The binder covers an arginine-rich face of UPF0386 protein Oant_1614, where a stretch of loop carrying an exposed methionine is flanked by parts of helices and a strand. It is an antibody Fv with two chains, VH and VL, each numbered sequentially rather than by an antibody scheme. All structures and binding effects here are computed estimates that experiments would have to confirm.

Target: MNISRMEQRVLHVLAQGGYIRHQREDGHICEIECFTREGYLLSDCTMAVFQQLRRKRLIESRMGSPYRISFKGRENVRAQLNNR

Starting binder: VH: EVQLQESGPSLVKPSQTLSLTCSVTGDPDTDDYWSWIRKFPGNKLEYMGYINFDGYTDYHPSLKSRISITRDTSKNQYYLQLNSVTTEDTATYYCASGLIAVWGAGTTVTVSS VL: DIVLTQSPATLSVTPGDSVSLSCRASQSVSNYLHWYQQKSHESPRLLIKYASTLASGIPSRFSGSGSGTDFTLSINSVETEDFGMYFCQQDERPPYTFGGGTKLEIK

A model of the two together, with the target as the first chain:
């Protein structure tokens, strides 16, 4: 799977308990904010990065909650930690 | 707020295809996932599978050869097809949104000769 | 497959009692454990998501705790509308599974 450096940074933040809040207008996601587990804003998480992670199914929203890392995303992070 | 309503036949003969529709009203894009779940006689719940916002599907392995979940986003409708049914497929079928957050009313399907 | 074992199977109580329902997973599900209520002739209703987060519109007498393999749903001062079935459900990994349920009934 091809993941940019910015996508990797966001994914690792989410793997450690971070989350992405979102706002919708007319069914479209119009704003997002990515937070560390401690609640600090990660400005590197642009709409473009968010949409790529979502398209790749590395992040997900379930149960009316903010976006979090998916099972596939957690597997991707584990594979990258083993990368040589 | 999202509301879901299942529709389809209440009686299907063995070897036929069970086809159900989930009609969604309210805010249909609140979450990424739309699921089908069934409840057998005896209160056992089985998660059947989902379709996500981009059309990707994931199915319970025991159903993978017979199940199809599809959607028509212009109608806010989600569909379940279950091929080659047997009496063991007799259940109440539910659709759900937010993966398994908001449930439809359920529709009881009996598979019988 | 991750098996969820709920206990007790039936819990008979008087309104006003406080109760705890157990759900135990055969493998860790982290906090990907959710609780549902199903009353007679109704569809399931989400009560608790992610082990401990109260779902929208659910009374504060409901609470959830646990992580990993052992989870508890607590109801502080049971009310008459609380009688029914309670299910736990995991979505940490496919196939997603439900527990067998606990019936909460009037004594």
């Amino acid at each position: 799977m091809n993941i940019s450096r910015m996508e990797q940074r966001v994914l690792h933040v989410l793997a450690q308990g971070g989350y992405i809040r979102h706002q919708r207008e007319d069914g479209h996601i119009c704003e997002i904010e990515c937070f560390t587990r401690e609640g600090y804003l990660l400005s590197d998480c642009t709409m473009a990065v968010f949409q790529q992670l979502r398209r790749k199914r590395l992040i997900e929203s379930r149960m009316g909650s903010p976006y979090r890392i998916s099972f596939k995303g957690r597997e991707n992070v584990r594979a990258q930690l083993n990368n040589r | 707020e999202v509301q879901l309503q299942e529709s389809g036949p209440s009686l299907v003969k063995p070897s036929q295809t069970l086809s159900l529709t989930c009609s969604v009203t309210g805010d249909p894009d609140t979450d990424d996932y739309w699921s089908w779940i069934r409840k057998f006689p005896g209160n056992k719940l089985e998660y059947m599978g989902y379709i996500n916002f981009d059309g990707y599907t994931d199915y319970h392995p025991s159903l993978k050869s017979r199940i199809s979940i599809t959607r028509d986003t212009s109608k806010n409708q989600y569909y379940l097809q279950l091929n080659s049914v047997t009496t063991e497929d007799t259940a109440t079928y539910y659709c759900a949104s937010g993966l398994i957050a908001v449930w439809g009313a359920g529709t009881t399907v009996t598979v019988s000769s | 497959d991750i098996v969820l074992t709920q206990s007790p199977a039936t819990l008979s109580v008087t309104p006003g009692d406080s109760v705890s329902l157990s759900c135990r997973a055969s493998q860790s599900v982290s906090n990907y454990l959710h609780w549902y209520q199903q009353k007679s002739h109704e569809s399931p209703r989400l009560l608790i998501k992610y082990a401990s987060t109260l779902a929208s519109g659910i009374p504060s007498r409901f609470s959830g705790s646990g992580s990993g393999t052992d989870f508890t749903l607590s109801i502080n001062s049971v009310e008459t509308e609380d009688f029914g079935m309670y299910f736990c459900q995991q979505d940490e990994r496919p196939p997603y599974t439900f527990g067998g349920g606990t019936k909460l009934e009037i004594k």

Each mutant is made from the current lead and compared with it, beginning with the starting binder.

## Mutant 1: VH 31

What is the predicted impact of VH D31→F on binding strength?

Result: Predicted binding strength decreases.

In CDR-H1, the aspartate only grazes the target's R24, S61 and R62–G64. Phenylalanine settles against M63 and G64, but VH D32 and VL K49 lose hydrogen bonds to the target's backbone, and VH Y33 leaves target R62. The new packing seems to cost more than it gains.

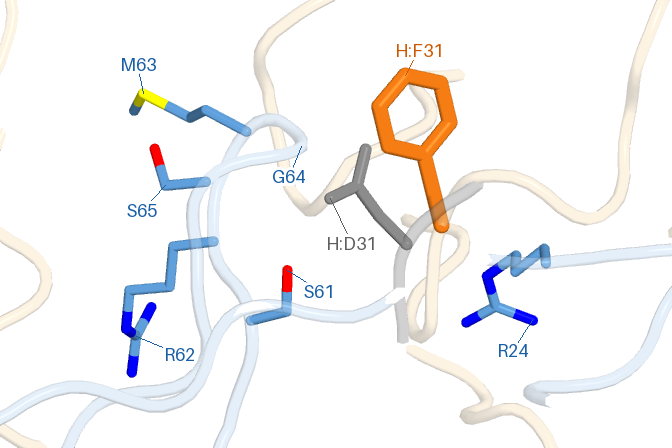
VH D31→F near target R24 and S61–S65, with the old side chain gray, the new one orange and target residues blue. Here and below, any dashes link polar atoms that lie close in one sampled model; the text goes by what most predictions agree on, which may be fewer bonds.

## Mutant 2: VL 91

Would VL D91→E strengthen the modelled grip on the target?

Result: No, the modelled grip weakens sharply.

This CDR-L3 aspartate lies against target R62, forming a salt bridge and a backbone hydrogen bond. Glutamate keeps the charge but reaches one carbon farther, and the mutant cannot be placed reliably on the target. Charge alone is apparently not enough.

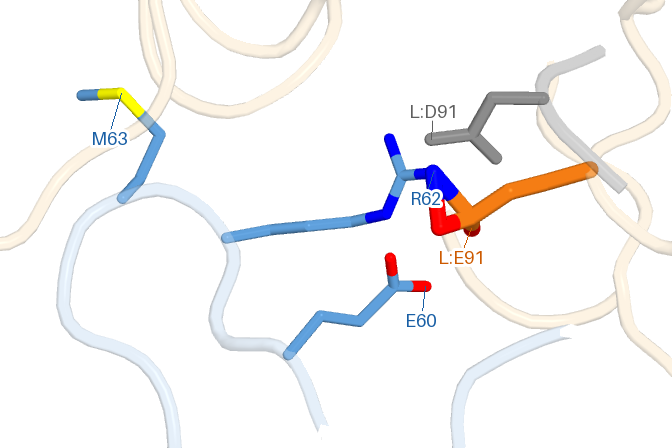
VL D91→E beside target E60, R62 and M63.

## Mutant 3: VH 32

How does predicted binding shift, if at all, with VH D32→Q?

Result: The prediction shifts far downward.

From CDR-H1, D32 makes a salt bridge with target R54 and hydrogen bonds to Y67 and the S61 backbone. Glutamine can hydrogen bond too, but it is longer and neutral, so it probably cannot sustain that network. No dependable pose emerges.

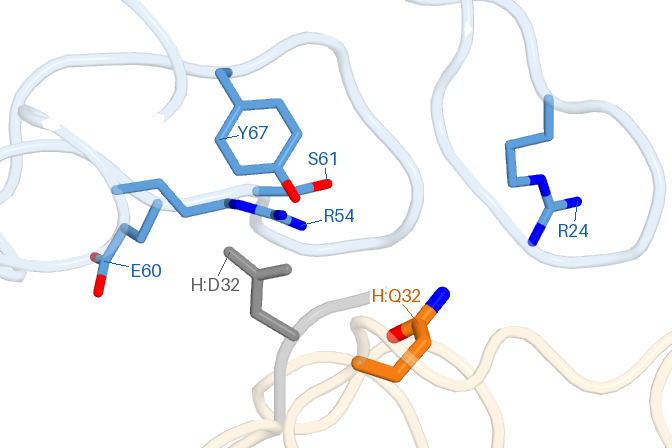
VH D32→Q among target R24, R54, S61 and Y67.

## Mutant 4: VH 99

What does VH L99→A do to computed binding?

Result: It greatly weakens computed binding.

The CDR-H3 leucine rests against target R62. Although arginine is charged, its carbon stem and flat tip offer useful packing surface. Alanine is likely too small to cover it, and the mutant's position on the target becomes uncertain.

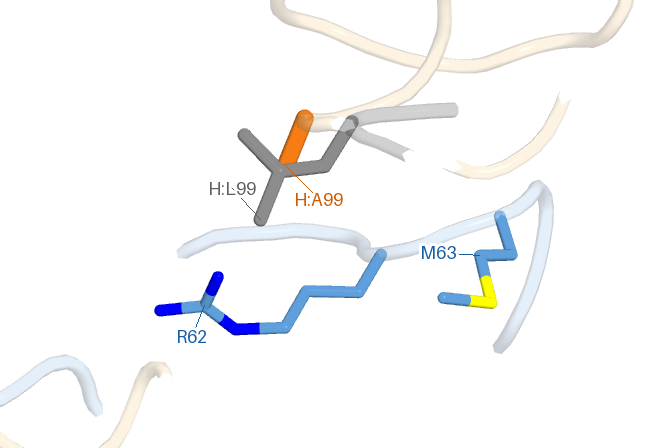
VH L99→A next to target R62 and M63.

## Mutant 5: VH 56 and 99

Does VH Y56→T + VH L99→R weaken or strengthen the predicted association?

Result: It is predicted to weaken it greatly.

In the lead, Y56 of CDR-H2 leans on target R57, and L99 on target R62. The pair removes an aromatic ring and brings a positive charge to an already positive patch. No convincing complex results, and either substitution could be responsible.

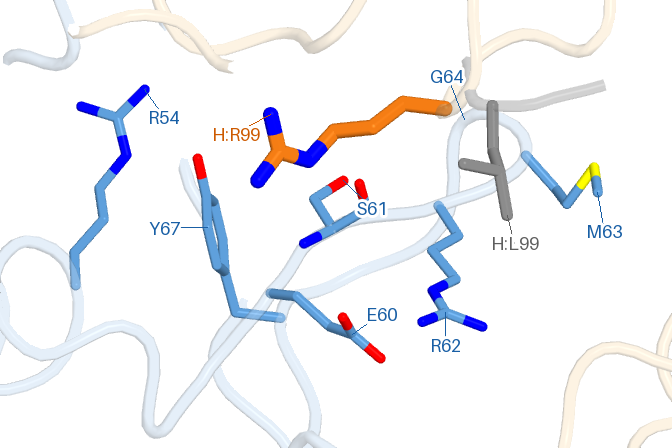
VH L99→R near target E60, R62 and M63, with the mutant overlaid on the lead's pose.

## Mutant 6: VL 96

What impact does VL Y96→D have on predicted binding strength?

Result: Predicted strength falls steeply.

This CDR-L3 tyrosine hydrogen bonds to target R62. An acid might seem a natural partner for arginine, yet the mutant has no trustworthy pose. Aspartate may be too short to reach, and it would add negative charge near VL D91.

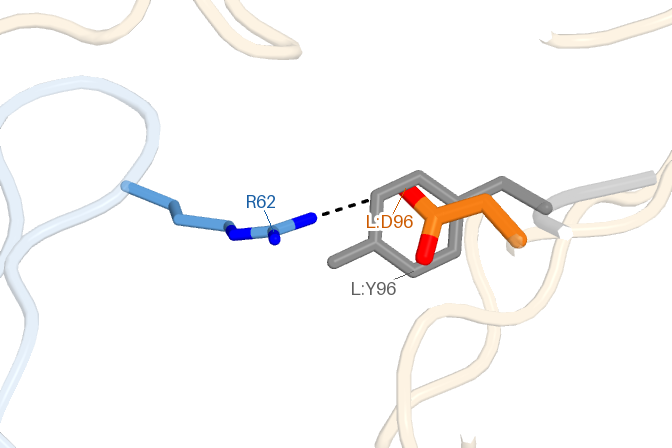
VL Y96→D with target R62.

## Mutant 7: VL 92

Would VL E92→P be expected to tighten the grip?

Result: No, the grip is expected to weaken.

E92, also in CDR-L3, holds target R74 through a salt bridge and a backbone hydrogen bond. Proline has no charge and restricts the backbone, so it plausibly disturbs both. The binding arrangement is left unresolved.

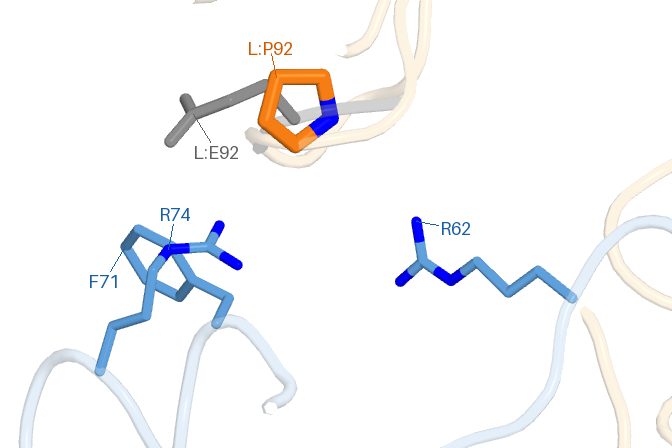
VL E92→P near target R62, F71 and R74, superimposed on the lead's pose.

## Mutant 8: VH 101

Which way, if any, does computed binding move with VH A101→I?

Result: Computed binding moves sharply downward.

This CDR-H3 alanine touches target M63, which is also surrounded by VH I100, VL H34 and VL K49. Isoleucine suits methionine chemically, but its branched bulk may not fit so enclosed a site. The mutant finds no reliable placement.

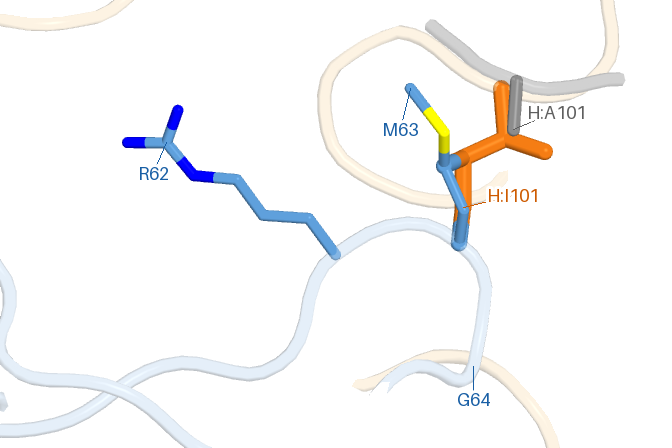
VH A101→I beside target R62, M63 and G64.

## Mutant 9: VH 53 and 98

What does VH F53→D + VH G98→L do to predicted binding?

Result: Predicted binding becomes much weaker.

F53 in CDR-H2 lies against target R54, while G98 in CDR-H3 hydrogen bonds to target M63, backbone to backbone. Aspartate gives up the ring, and leucine adds bulk where the backbones meet. The modelled complex is unreliable, and the two effects cannot be separated.

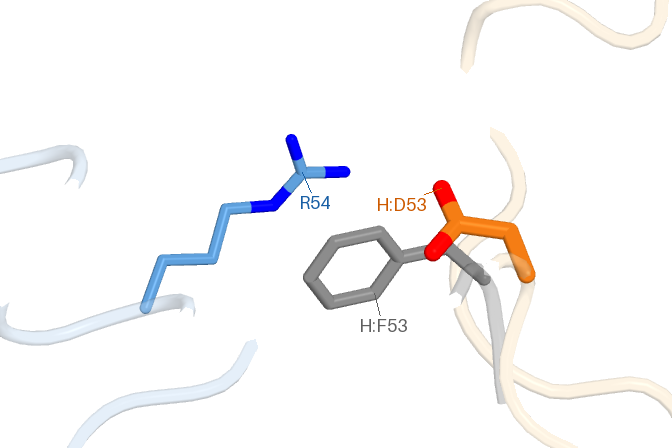
VH F53→D near target R54, with the mutant laid over the lead's pose.

## Mutant 10: VH 56

On its own, does VH Y56→T weaken or strengthen the modelled association?

Result: It weakens the modelled association severely.

Tyrosine gives target R57 a broad aromatic face, which threonine presumably cannot replace. With no credible pose here either, this substitution is enough to account for mutant 5, leaving the effect of VH L99→R unknown.

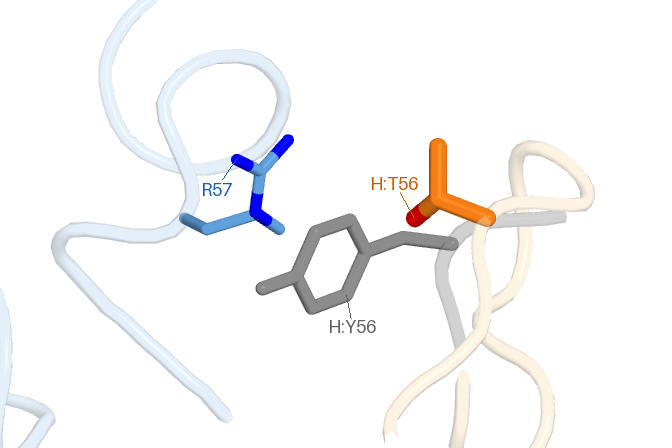
VH Y56→T by target R57, overlaid on the lead's pose.

## Mutant 11: VH 101

What is the expected impact of VH A101→P on binding?

Result: Expected binding strength drops heavily.

Proline replaces the methyl group touching target M63 with a rigid ring, and the pose becomes doubtful. Taken with the isoleucine mutant, this suggests that the position tolerates little extra bulk or backbone constraint.

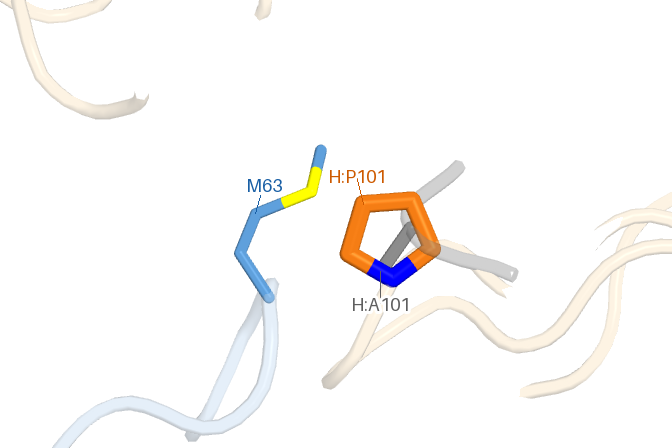
VH A101→P next to target M63, superimposed on the lead's pose.

## Mutant 12: VH 53

Would VH F53→Q strengthen the predicted grip?

Result: No, the predicted grip is far weaker.

Glutamine puts a flexible polar group where the ring meets target R54, and no clear binding mode survives. As with R57, this arginine seems to prefer an aromatic neighbour, which also fits the aspartate in mutant 9.

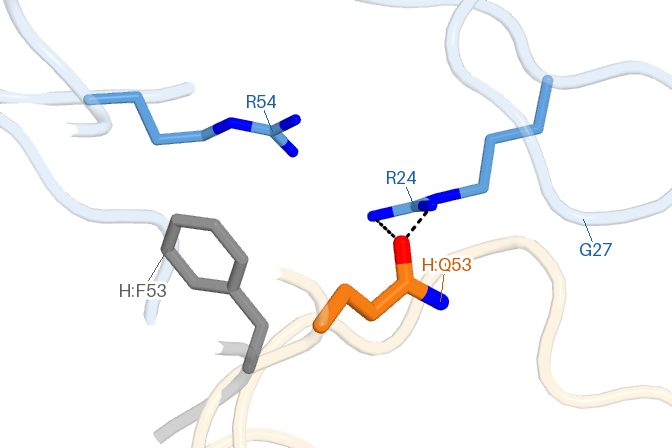
VH F53→Q near target R24, G27 and R54.

## Mutant 13: VL 91

How does modelled binding shift with VL D91→S?

Result: Modelled binding shifts a long way down.

Serine is compact and polar but cannot form the salt bridge to target R62, and the mutant is not convincingly placed. Since glutamate also fares badly, the site appears to need both aspartate's charge and its length.

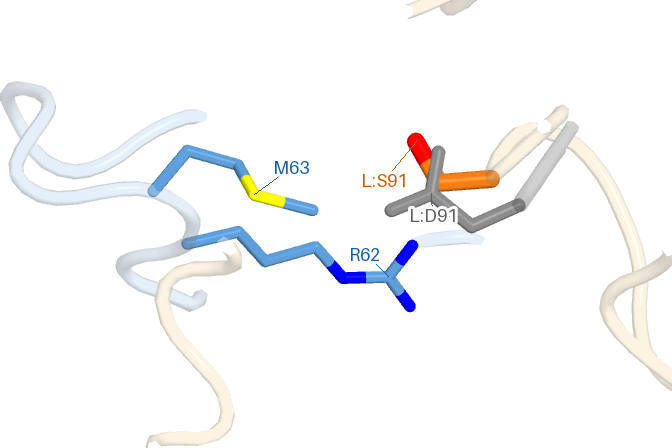
VL D91→S beside target R62 and M63, laid over the lead's pose.

## Mutant 14: VL 31

What does VL N31→D do to computed binding?

Result: It strengthens computed binding.

This CDR-L1 asparagine has no consistent partner on the target. Aspartate, nearly identical in shape, forms a salt bridge with target R68. That new pairing probably outweighs the lost contact between VH I100 and target M63. The mutant becomes the current lead.

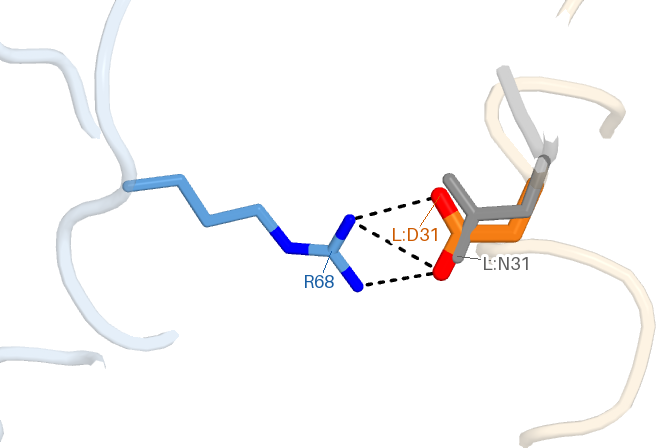
VL N31→D with target R68.

## Mutant 15: VH 31 and 99

Does VH D31→F + VH L99→F weaken or strengthen the predicted association?

Result: It strengthens the predicted association.

VH D31 only brushes target R24, and its replacement makes no lasting contact. VH F99 keeps the leucine's contact with target R62, now through a flat ring. VL Y32, P94 and Y96 gain packing against target R68, F71 and R62 respectively, while VH D32 loses its hydrogen bond to the target's S61 backbone and its packing with Y67.

The ring at 99 is a tempting explanation, given mutant 1. However, it is never tested alone and the lead has since changed, so credit belongs to the pair. Both substitutions carry forward.

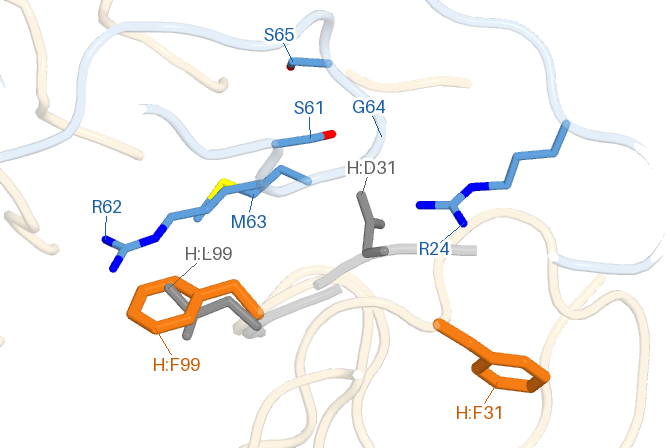
VH D31→F + VH L99→F near target R24 and S61–S65.

## Mutant 16: VH 33

What impact does VH Y33→S have on predicted binding strength?

Result: Predicted binding strength increases.

In the current lead, this CDR-H1 tyrosine rests against target E60, whereas serine has no stable target contact. The contacts do not explain the gain, though a smaller side chain might ease crowding. The substitution joins the lead.

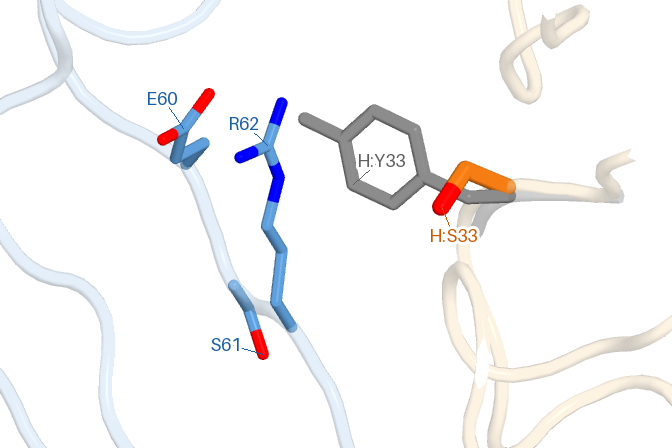
VH Y33→S near target E60, S61 and R62.

## Mutant 17: VH 99

Would VH F99→E strengthen the computed grip?

Result: No, the computed grip weakens greatly.

Phenylalanine lies against target R62 and M63. Glutamate touches S61 and R62 and makes a backbone hydrogen bond with R62, but it sits close to the like charge of target E60. The binder shifts. VH T30, VH D32 and VL H34 gain contacts with target R24, R54 and R62 respectively, yet VL H34 and K49 lose their packing against M63, and VL Y96 its hydrogen bond to R62. Repulsion and lost nonpolar contact probably both contribute.

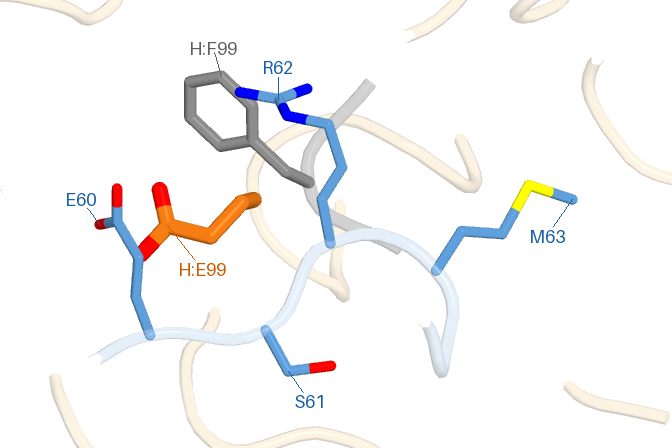
VH F99→E among target E60, S61, R62 and M63.

## What this target wants

The best design overall is mutant 16, which carries VL N31→D + VH D31→F + VH Y33→S + VH L99→F. It is predicted to bind far better than the starting binder, and its interface is modelled with confidence.

Final binder: VH: EVQLQESGPSLVKPSQTLSLTCSVTGDPDTFDSWSWIRKFPGNKLEYMGYINFDGYTDYHPSLKSRISITRDTSKNQYYLQLNSVTTEDTATYYCASGFIAVWGAGTTVTVSS VL: DIVLTQSPATLSVTPGDSVSLSCRASQSVSDYLHWYQQKSHESPRLLIKYASTLASGIPSRFSGSGSGTDFTLSINSVETEDFGMYFCQQDERPPYTFGGGTKLEIK

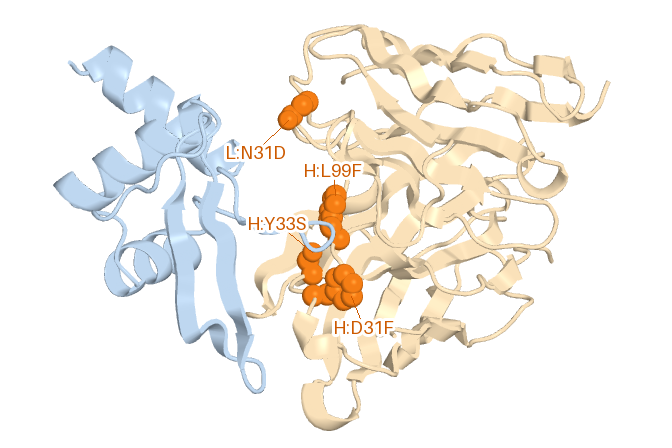
The final complex, with the target pale blue, the binder pale orange and side chains that differ from the start as orange spheres.

The predictions favor well-placed acids for the target's arginines: aspartate at VH 32 for R24 and R54, at VL 91 for R62 and at VL 31 for R68, and glutamate at VL 92 for R74. They also favor aromatic rings, with VH F53 against R54, VH Y56 against R57 and VL Y96 against R62.

At the target's R62–M63 loop, the preference is for a large nonpolar residue at VH 99 and a small alanine at VH 101. Glycine at VH 98 is worth keeping for its backbone hydrogen bond, although it is never varied alone. VH 33 does better as serine than as tyrosine, and phenylalanine at VH 31 is supported only as part of mutant 15's pair.

The predictions argue against lengthening or neutralizing the acids at VH 32 and VL 91, putting proline at VL 92 or VH 101, and swapping the arginine-facing rings for polar groups. Even on this positive surface, an added acid is favored only where it reaches an arginine without replacing a useful contact or approaching target E60.